# A nanobody against a secreted alphaproteobacterial protein

The target was a secreted protein from Alphaproteobacteria, possibly a single domain of it: MKKYRLATVALMLGSIFMATAAEARPDLRQMSCQQAQNMVRQHGAVVFTTGQHTYSMFVSNRSYCDFNQELFVQYGPTRDHRKCPVAYECKEPLFPRGGFNRWN

The starting binder was a nanobody: QVQLVESGGGLVQAGGSLRLSCAASRSISRIFLMGWYRQAPGKQRELVADIFRNGGTMYADSVKGRFTIARDNAKNTAYLQMNSLKPEDTAVYYCNAFLGSSLKHELWGQGTQVTVSS

Predicted structure:
């Protein structure tokens, strides 16, 4: 009953537009903040679509980064939050602390 | 310009297996993320599997348990082992790579056809 009522309303109201579109990357704007956080935790790292032509890599830990990079909190727009702290990005620090001797 | 070259596609019966390979057209020192996409006629290109330099993987739900992605970082090569193939796996398979964690340098292969007959 509920599935048929939902399907009928969807057909009449254009919910069919939600069916089966496969995207190249998960779209951060189409999921809740908690869903996005859970996905990164479960997979370790996720590349999300974050805008019409943009994507970003979100990581759960430093093993996904280059040796000269550190973890920084990375925000992104989710369905329910404009600035969700989804996970981390890998970035070279402006002032590397213990890293001066790693490459020199 | 560096290009990705796919190989290993072809025709196979349902239930069969294929192994795709993707190699850089010349040596490159860093590939952060390699992956496979597929596009069936009249459909949007979809992600099949990703593999990070550290070995972490992500799979589309439609291929979990049947497909396995692997990479050889020394050769900058990714492999897609496709088992228990179904007619709905028929598509052009494209290799994809990102050279750095910023995802600004994206590379695509030309594609290789996989056809699964019933």
């Amino acid at each position: 009953m509920k599935k048929y009522r939902l399907a009928t309303v969807a057909l009449m109201l254009g919910s069919i537009f939600m069916a089966t579109a496969a995207e190249a990357r998960p779209d951060l704007r189409q999921m809740s903040c908690q869903q996005a956080q859970n996905m990164v935790r479960q997979h370790g790292a996720v590349v999300f679509t974050t805008g019409q032509h943009t994507y970003s890599m979100f990581v759960s830990n430093r093993s996904y980064c280059d040796f000269n990079q550190e973890l920084f909190v990375q925000y992104g727009p989710t369905r329910d939050h404009r600035k969700c702290p989804v996970a981390y990005e890998c970035k070279e620090p402006l002032f590397p602390r213990g890293g001066f001797n790693r490459w020199n | 310009q560096v290009q990705l070259v796919e190989s290993g596609g072809g025709l196979v019966q349902a239930g069969g297996s294929l192994r795709l390979s993707c190699a850089a057209s010349r040596s490159i020192s860093r590939i952060f993320l390699m992956g496979w996409y597929r596009q069936a006629p009249g459909k949007q290109r979809e992600l099949v599997a990703d593999i990070f330099r550290n070995g972490g993987t992500m799979y589309a739900d439609s291929v979990k348990g049947r497909f396995t992605i692997a990479r050889d970082n020394a050769k900058n090569t990714a492999y897609l082992q496709m088992n228990s193939l179904k007619p709905e796996d028929t598509a052009v398979y494209y290799c994809n790579a990102f050279l750095g964690s910023s995802l600004k340098h994206e590379l695509w292969g030309q594609g290789t056809q996989v056809t699964v007959s019933s």

Residues are numbered sequentially along each chain, with no antibody numbering scheme. All structures and shifts in binding described here were predicted, and none was measured.

## The site

The site centred on the target's strand residues A45, V47, Y55 and M57, flanked by helical H43 and Y64 and a loop carrying R25. At the start, binder F32 in CDR1, F52 in CDR2, and F98 and L103 in CDR3 covered this largely nonpolar surface, while framework Y37 hydrogen-bonded to target R25. Each variant was built on, and compared with, the best design so far, called the parent.

## The aromatic residues facing target M57

The first change was F52L in CDR2, where the phenylalanine had rested against target A45, M57 and Y64. With it, the binder was predicted to bind more tightly, and this variant became the parent. The pose shifted: L52 lay against target G44 and A45, binder F32 reached A45 and Y64, and the backbone of binder T57 hydrogen-bonded to target H43. Binder D50 lost its salt bridge to target R25, and binder N54 its hydrogen bonds to target S63. The smaller side chain probably allowed a closer fit that outweighed these losses.

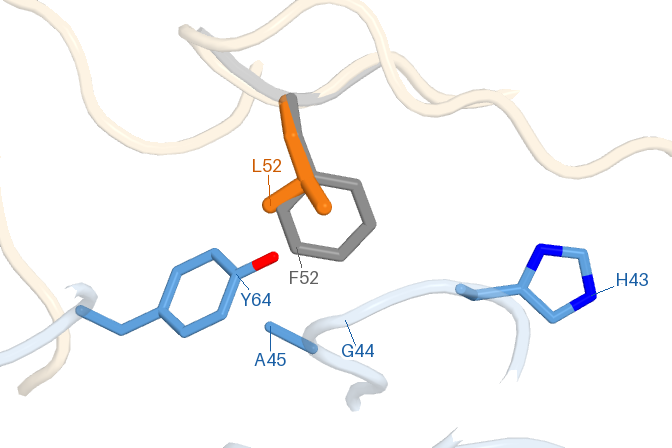
F52L near target H43, G44, A45 and Y64, with the old binder laid onto the new pose, the old side chain gray, the new one orange and target residues blue. Dashes in these pictures mark polar contacts in a single prediction; only those that persist from model to model count as bonds in the text.

F98Y added a hydroxyl to a CDR3 ring that touched target V47 and M57. For predicted binding, this was highly detrimental. The variant could not be placed reliably, so no contacts explain the result, but burying a hydroxyl without a hydrogen-bond partner may have been costly.

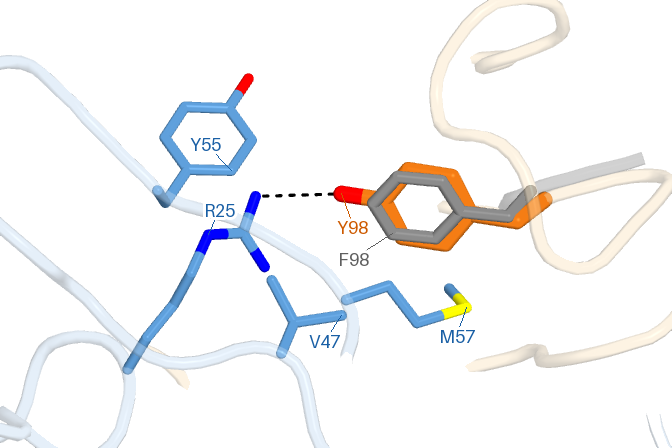
F98Y with target R25, V47, Y55 and M57.

F32D put a carboxylate in place of the CDR1 ring that contacted target A45, M57 and Y64. Predicted binding went down sharply, and the binder's position became uncertain. A short, charged side chain would plausibly leave that nonpolar patch poorly covered and be expensive to strip of water.

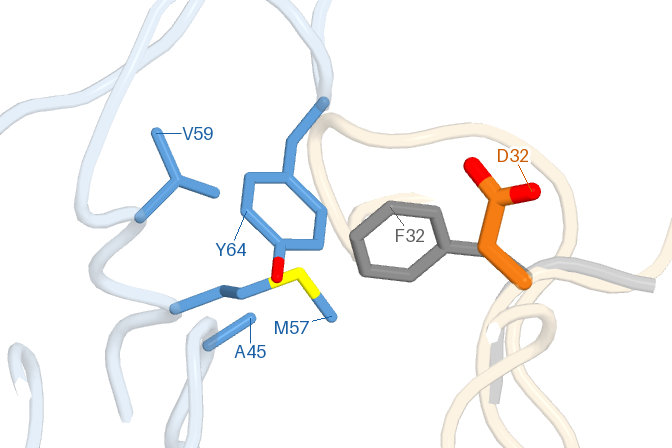
F32D laid onto the parent's pose, with target A45, M57, V59 and Y64.

F32Y kept the ring that met those same residues and gave it a hydroxyl. The binder was then expected to bind far more loosely, again without a dependable pose. Aromatic character alone seemed insufficient, perhaps because the patch tolerated neither extra length nor polarity.

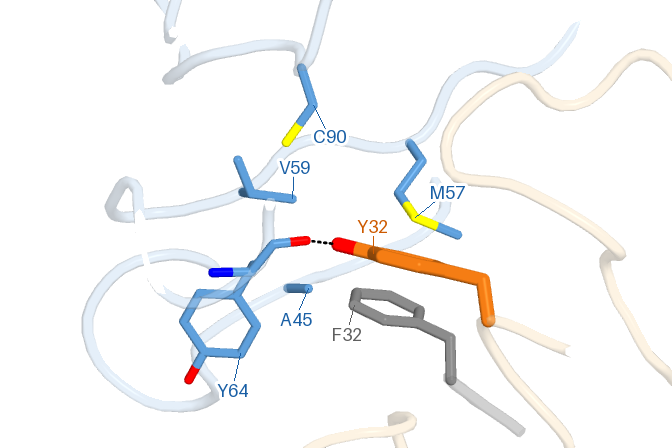
F32Y with target A45, M57, V59, Y64 and C90.

## The neighbouring loop positions

T57R/S101L changed CDR2 and CDR3 together. Binder T57 had bonded to target H43 through its backbone, while binder S101 only brushed target M57, Y64, Q69 and C90. In terms of modelled binding, the pair was detrimental. L101 settled against target M57 and C90, but R57 only grazed H43. The lost hydrogen bond may have outweighed the added nonpolar contact, though the two changes were not separated.

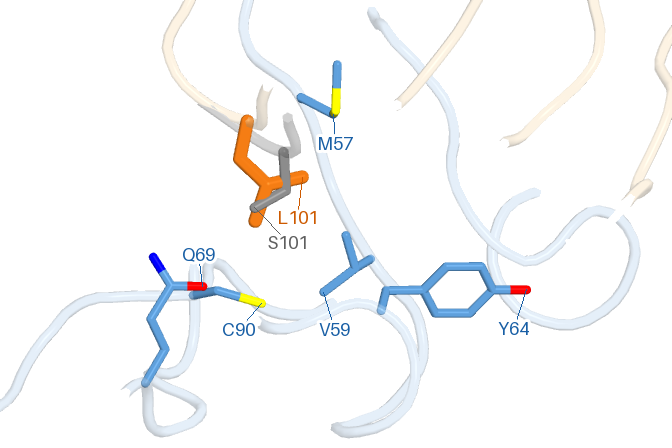
S101L with target M57, V59, Y64, Q69 and C90.

F32I/L33T altered adjacent CDR1 residues: F32, against target A45, M57 and Y64, and L33, in light contact with target V47 and M57. Computed binding fell steeply, and no trustworthy pose emerged. Isoleucine is nonpolar but cannot reproduce a flat ring, which may have mattered, although the more polar T33 could share the responsibility.

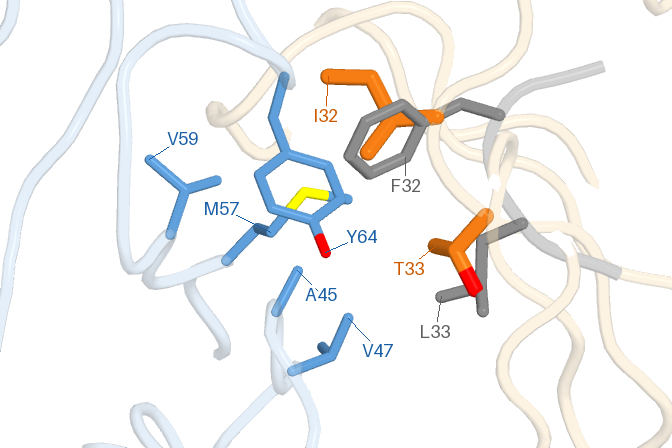
F32I/L33T with target A45, V47, M57, V59 and Y64.

F98L/G100R changed two CDR3 residues, the ring against target V47 and M57 and a glycine that skimmed M57. This variant was predicted to hold the target more loosely. R100 formed a salt bridge with target D66 and binder L103 gained contact with target V47, yet L98 hardly reached V47 or M57. An exposed salt bridge often yields little, because water competes for both charges, and this one may not have repaid the loss of the ring.

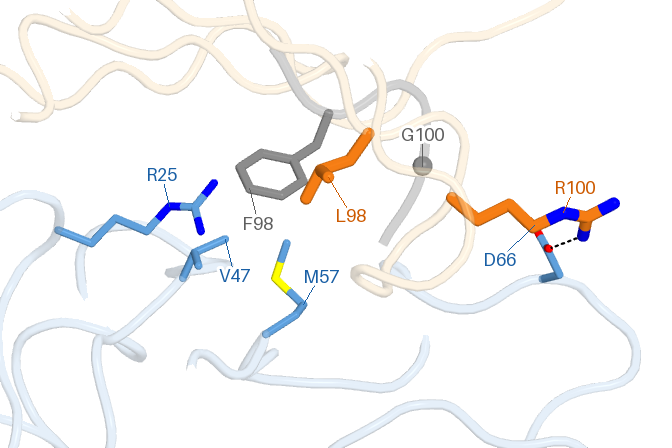
F98L/G100R with target R25, V47, M57 and D66.

## The flanks at target H43 and Y55

G56S/L103A paired a change at a CDR2 glycine, which had no consistent target contact, with one at a CDR3 leucine that leaned on target Y55. Where predicted binding was concerned, the combination was beneficial, and it became the parent. Binder S56 hydrogen-bonded to the backbone of target H43, and A103 still touched Y55. The new bond is a plausible explanation, but trimming the leucine may also have helped, and neither change was tested alone.

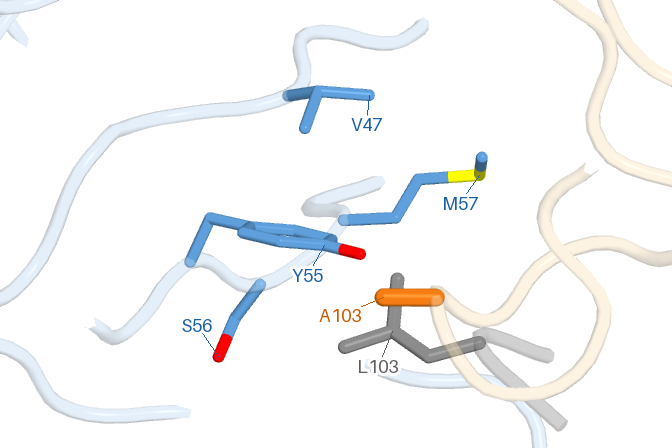
L103A with target V47, Y55, S56 and M57.

In T57S/E106Y, binder T57 had by now been only lightly touching target H43. Binder E106 in CDR3 had made a salt bridge with target R25, and both hydrogen-bonded to and lay against target Y55. Modelled binding dropped a long way. S57 remained marginal and Y106 found no stable contact, although binder L33 and A103 gained contact with target M57 and S56, respectively. Losing a carboxylate that served both R25 and Y55 was the likelier cause, but T57S could have contributed.

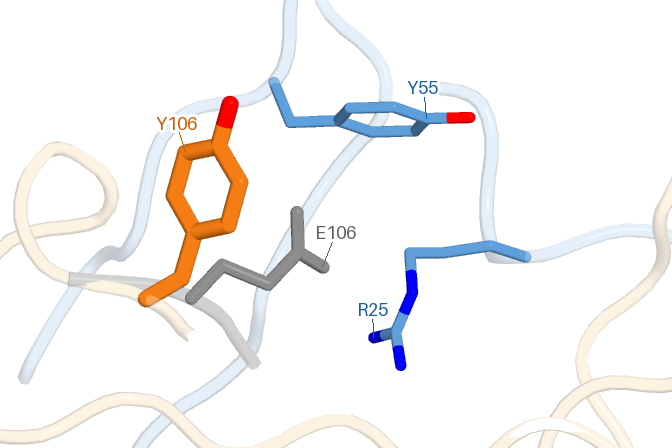
E106Y with target R25 and Y55.

M58H replaced a CDR2 methionine that lay against target M39 and H43. With histidine there, the binder was expected to bind much more weakly. H58 kept H43 but lost M39, and the hydrogen bonds from binder N54 to target Y64 and from binder S56 to the H43 backbone disappeared. A rigid, polar ring probably fitted this surface less well than a flexible, nonpolar chain, unsettling the rest of the loop.

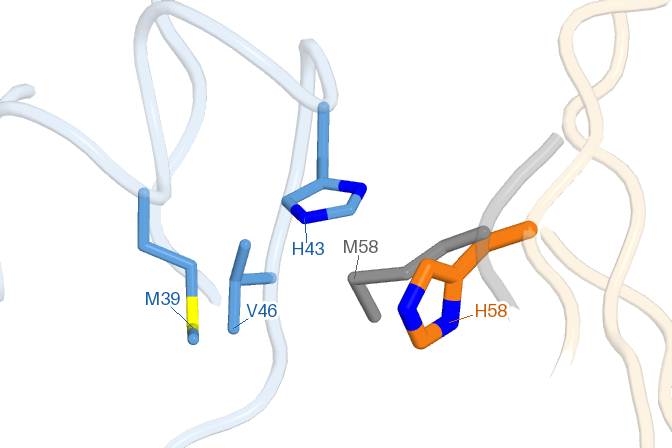
M58H with target M39, H43 and V46.

## The loops over the target's strands

F32K/S102T changed the CDR1 ring against target A45, M57 and Y64, along with a CDR3 serine at the edge of M57. For computed binding, the pair was severely detrimental, leaving the binder's placement unresolved. A charge on the nonpolar patch is the natural suspect, consistent with the other replacements of F32, though S102T was not tested separately.

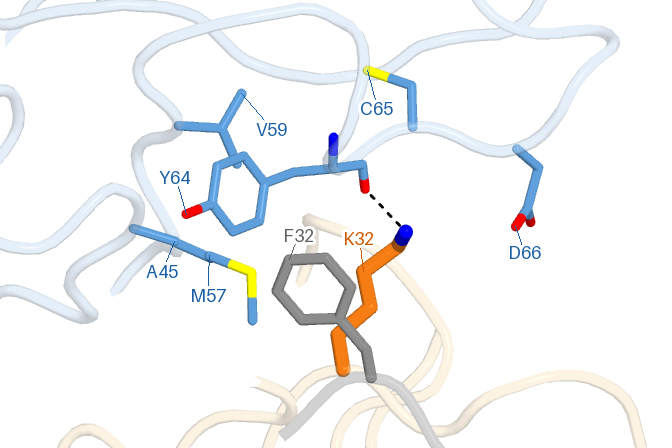
F32K with target A45, M57, V59, Y64, C65 and D66.

A103S added a hydroxyl to the CDR3 alanine beside target Y55. Predicted binding stayed about where it was, so the parent was kept. S103 still touched Y55 and also hydrogen-bonded to it through the binder's backbone. Either small residue seemed to suit this spot, and an added hydrogen bond need not bring a net gain.

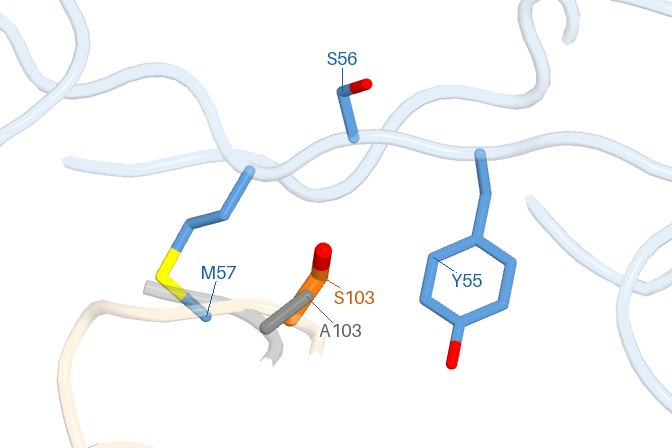
A103S with target Y55, S56 and M57.

L52W enlarged the CDR2 leucine, which at this stage contacted target A45 and Y64. The variant was modelled as binding more loosely. W52 spread across target A45, V46, V47, M57 and Y64, and binder R53 gained a salt bridge with target D66. However, binder F32 lost target A45, and binder N54 traded its hydrogen bond with target Y64 for one with S63, while lying against Y64. The bulky ring likely gained its contacts at the expense of its neighbours' fit.

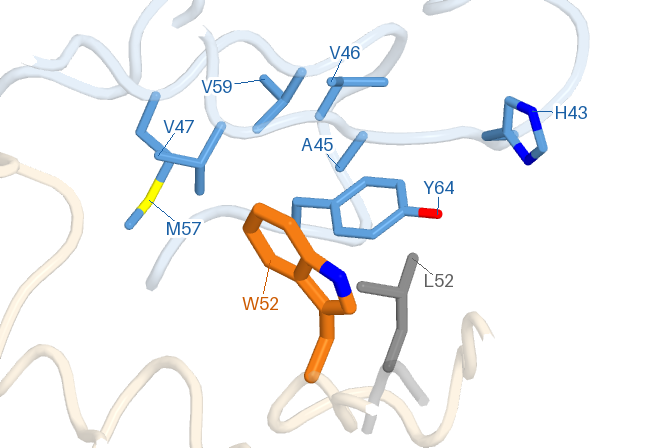
L52W with target H43, A45, V46, V47, M57, V59 and Y64.

G100L gave a side chain to the CDR3 glycine that skimmed target M57. This was beneficial for predicted binding, and the variant became the parent. L100 itself still only skimmed M57, so its own contacts do not explain the gain. Elsewhere, binder framework residues R45 and L47 met target A24 and P26, respectively, and binder D50 hydrogen-bonded to target H43. Replacing a flexible glycine may have steadied CDR3 and adjusted how the nanobody sat.

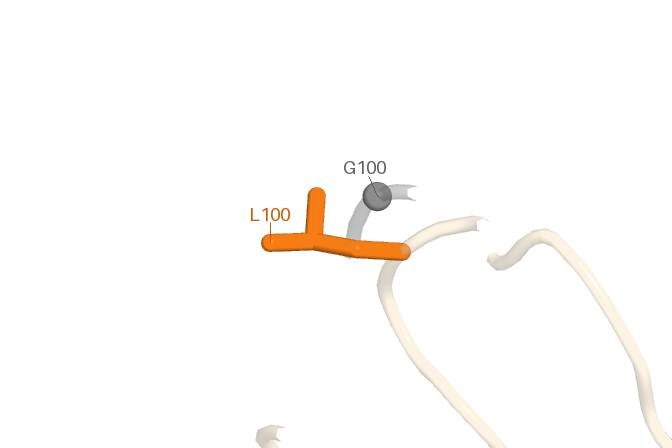
G100L, with no target residue near enough to be drawn.

L52Y put an aromatic ring where the leucine now nestled against target H43, G44, A45 and Y64. Expected binding went down heavily, with no reliable pose to inspect. Together with the phenylalanine and tryptophan results, this suggested that a ring was too bulky here, and the hydroxyl may have added a further cost.

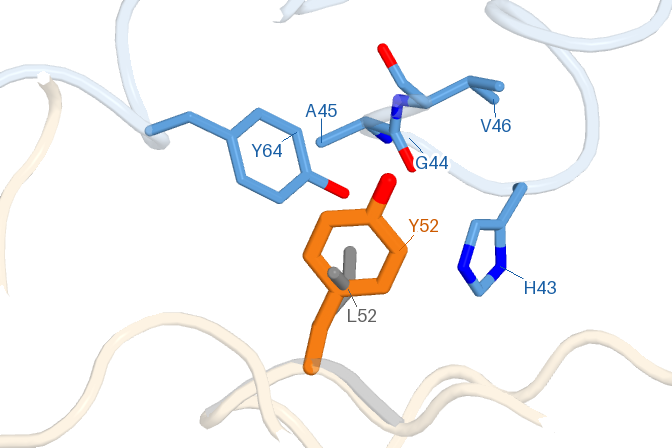
L52Y laid onto the parent's pose, with target H43, G44, A45, V46 and Y64.

F98D introduced a charge in place of the CDR3 ring, which now covered target V47, Y55 and M57. The binder was then predicted to bind far more loosely, and its position could not be established. As with the other changes at 98, the surface appeared to need a broad, wholly nonpolar partner.

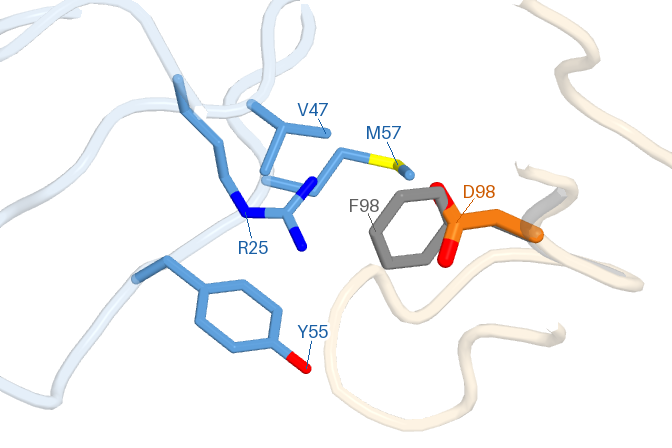
F98D laid onto the parent's pose, with target R25, V47, Y55 and M57.

## The whole interface

The best design carried F52L, G56S, G100L and L103A. Its interface was modelled with confidence, and it was predicted to bind far better than the starting nanobody.

Its sequence was: QVQLVESGGGLVQAGGSLRLSCAASRSISRIFLMGWYRQAPGKQRELVADILRNGSTMYADSVKGRFTIARDNAKNTAYLQMNSLKPEDTAVYYCNAFLLSSAKHELWGQGTQVTVSS

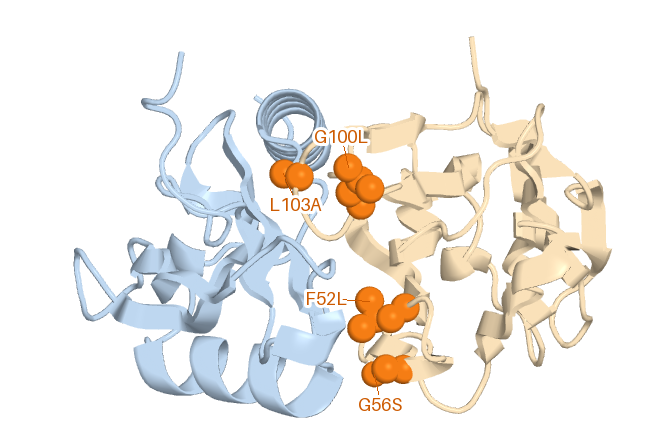
The whole final complex, with the target pale blue, the binder pale orange and the side chains that differ from the start as orange spheres.

## What this target wants from a binder

The predictions favored phenylalanine at binder positions 32 and 98, covering the nonpolar surface around target M57, and a compact leucine at 52 beside target G44 and A45. Around target H43, the preferred design had flexible methionine at binder 58 and hydrogen bonds from binder D50, S56 and T57. On the other flank, binder E106 engaged target R25 and Y55, with alanine or serine serving equally at 103. Leucine was preferred to glycine at binder 100, probably for an indirect reason. The support for S56, T57 and E106 came from paired changes and is less certain.

The predictions argued against charges or hydroxyls at binder 32 and 98, aromatic rings at 52 and histidine at 58. They also gave no reason to pursue a salt bridge with target D66, or a larger contact area, at the cost of the central nonpolar fit.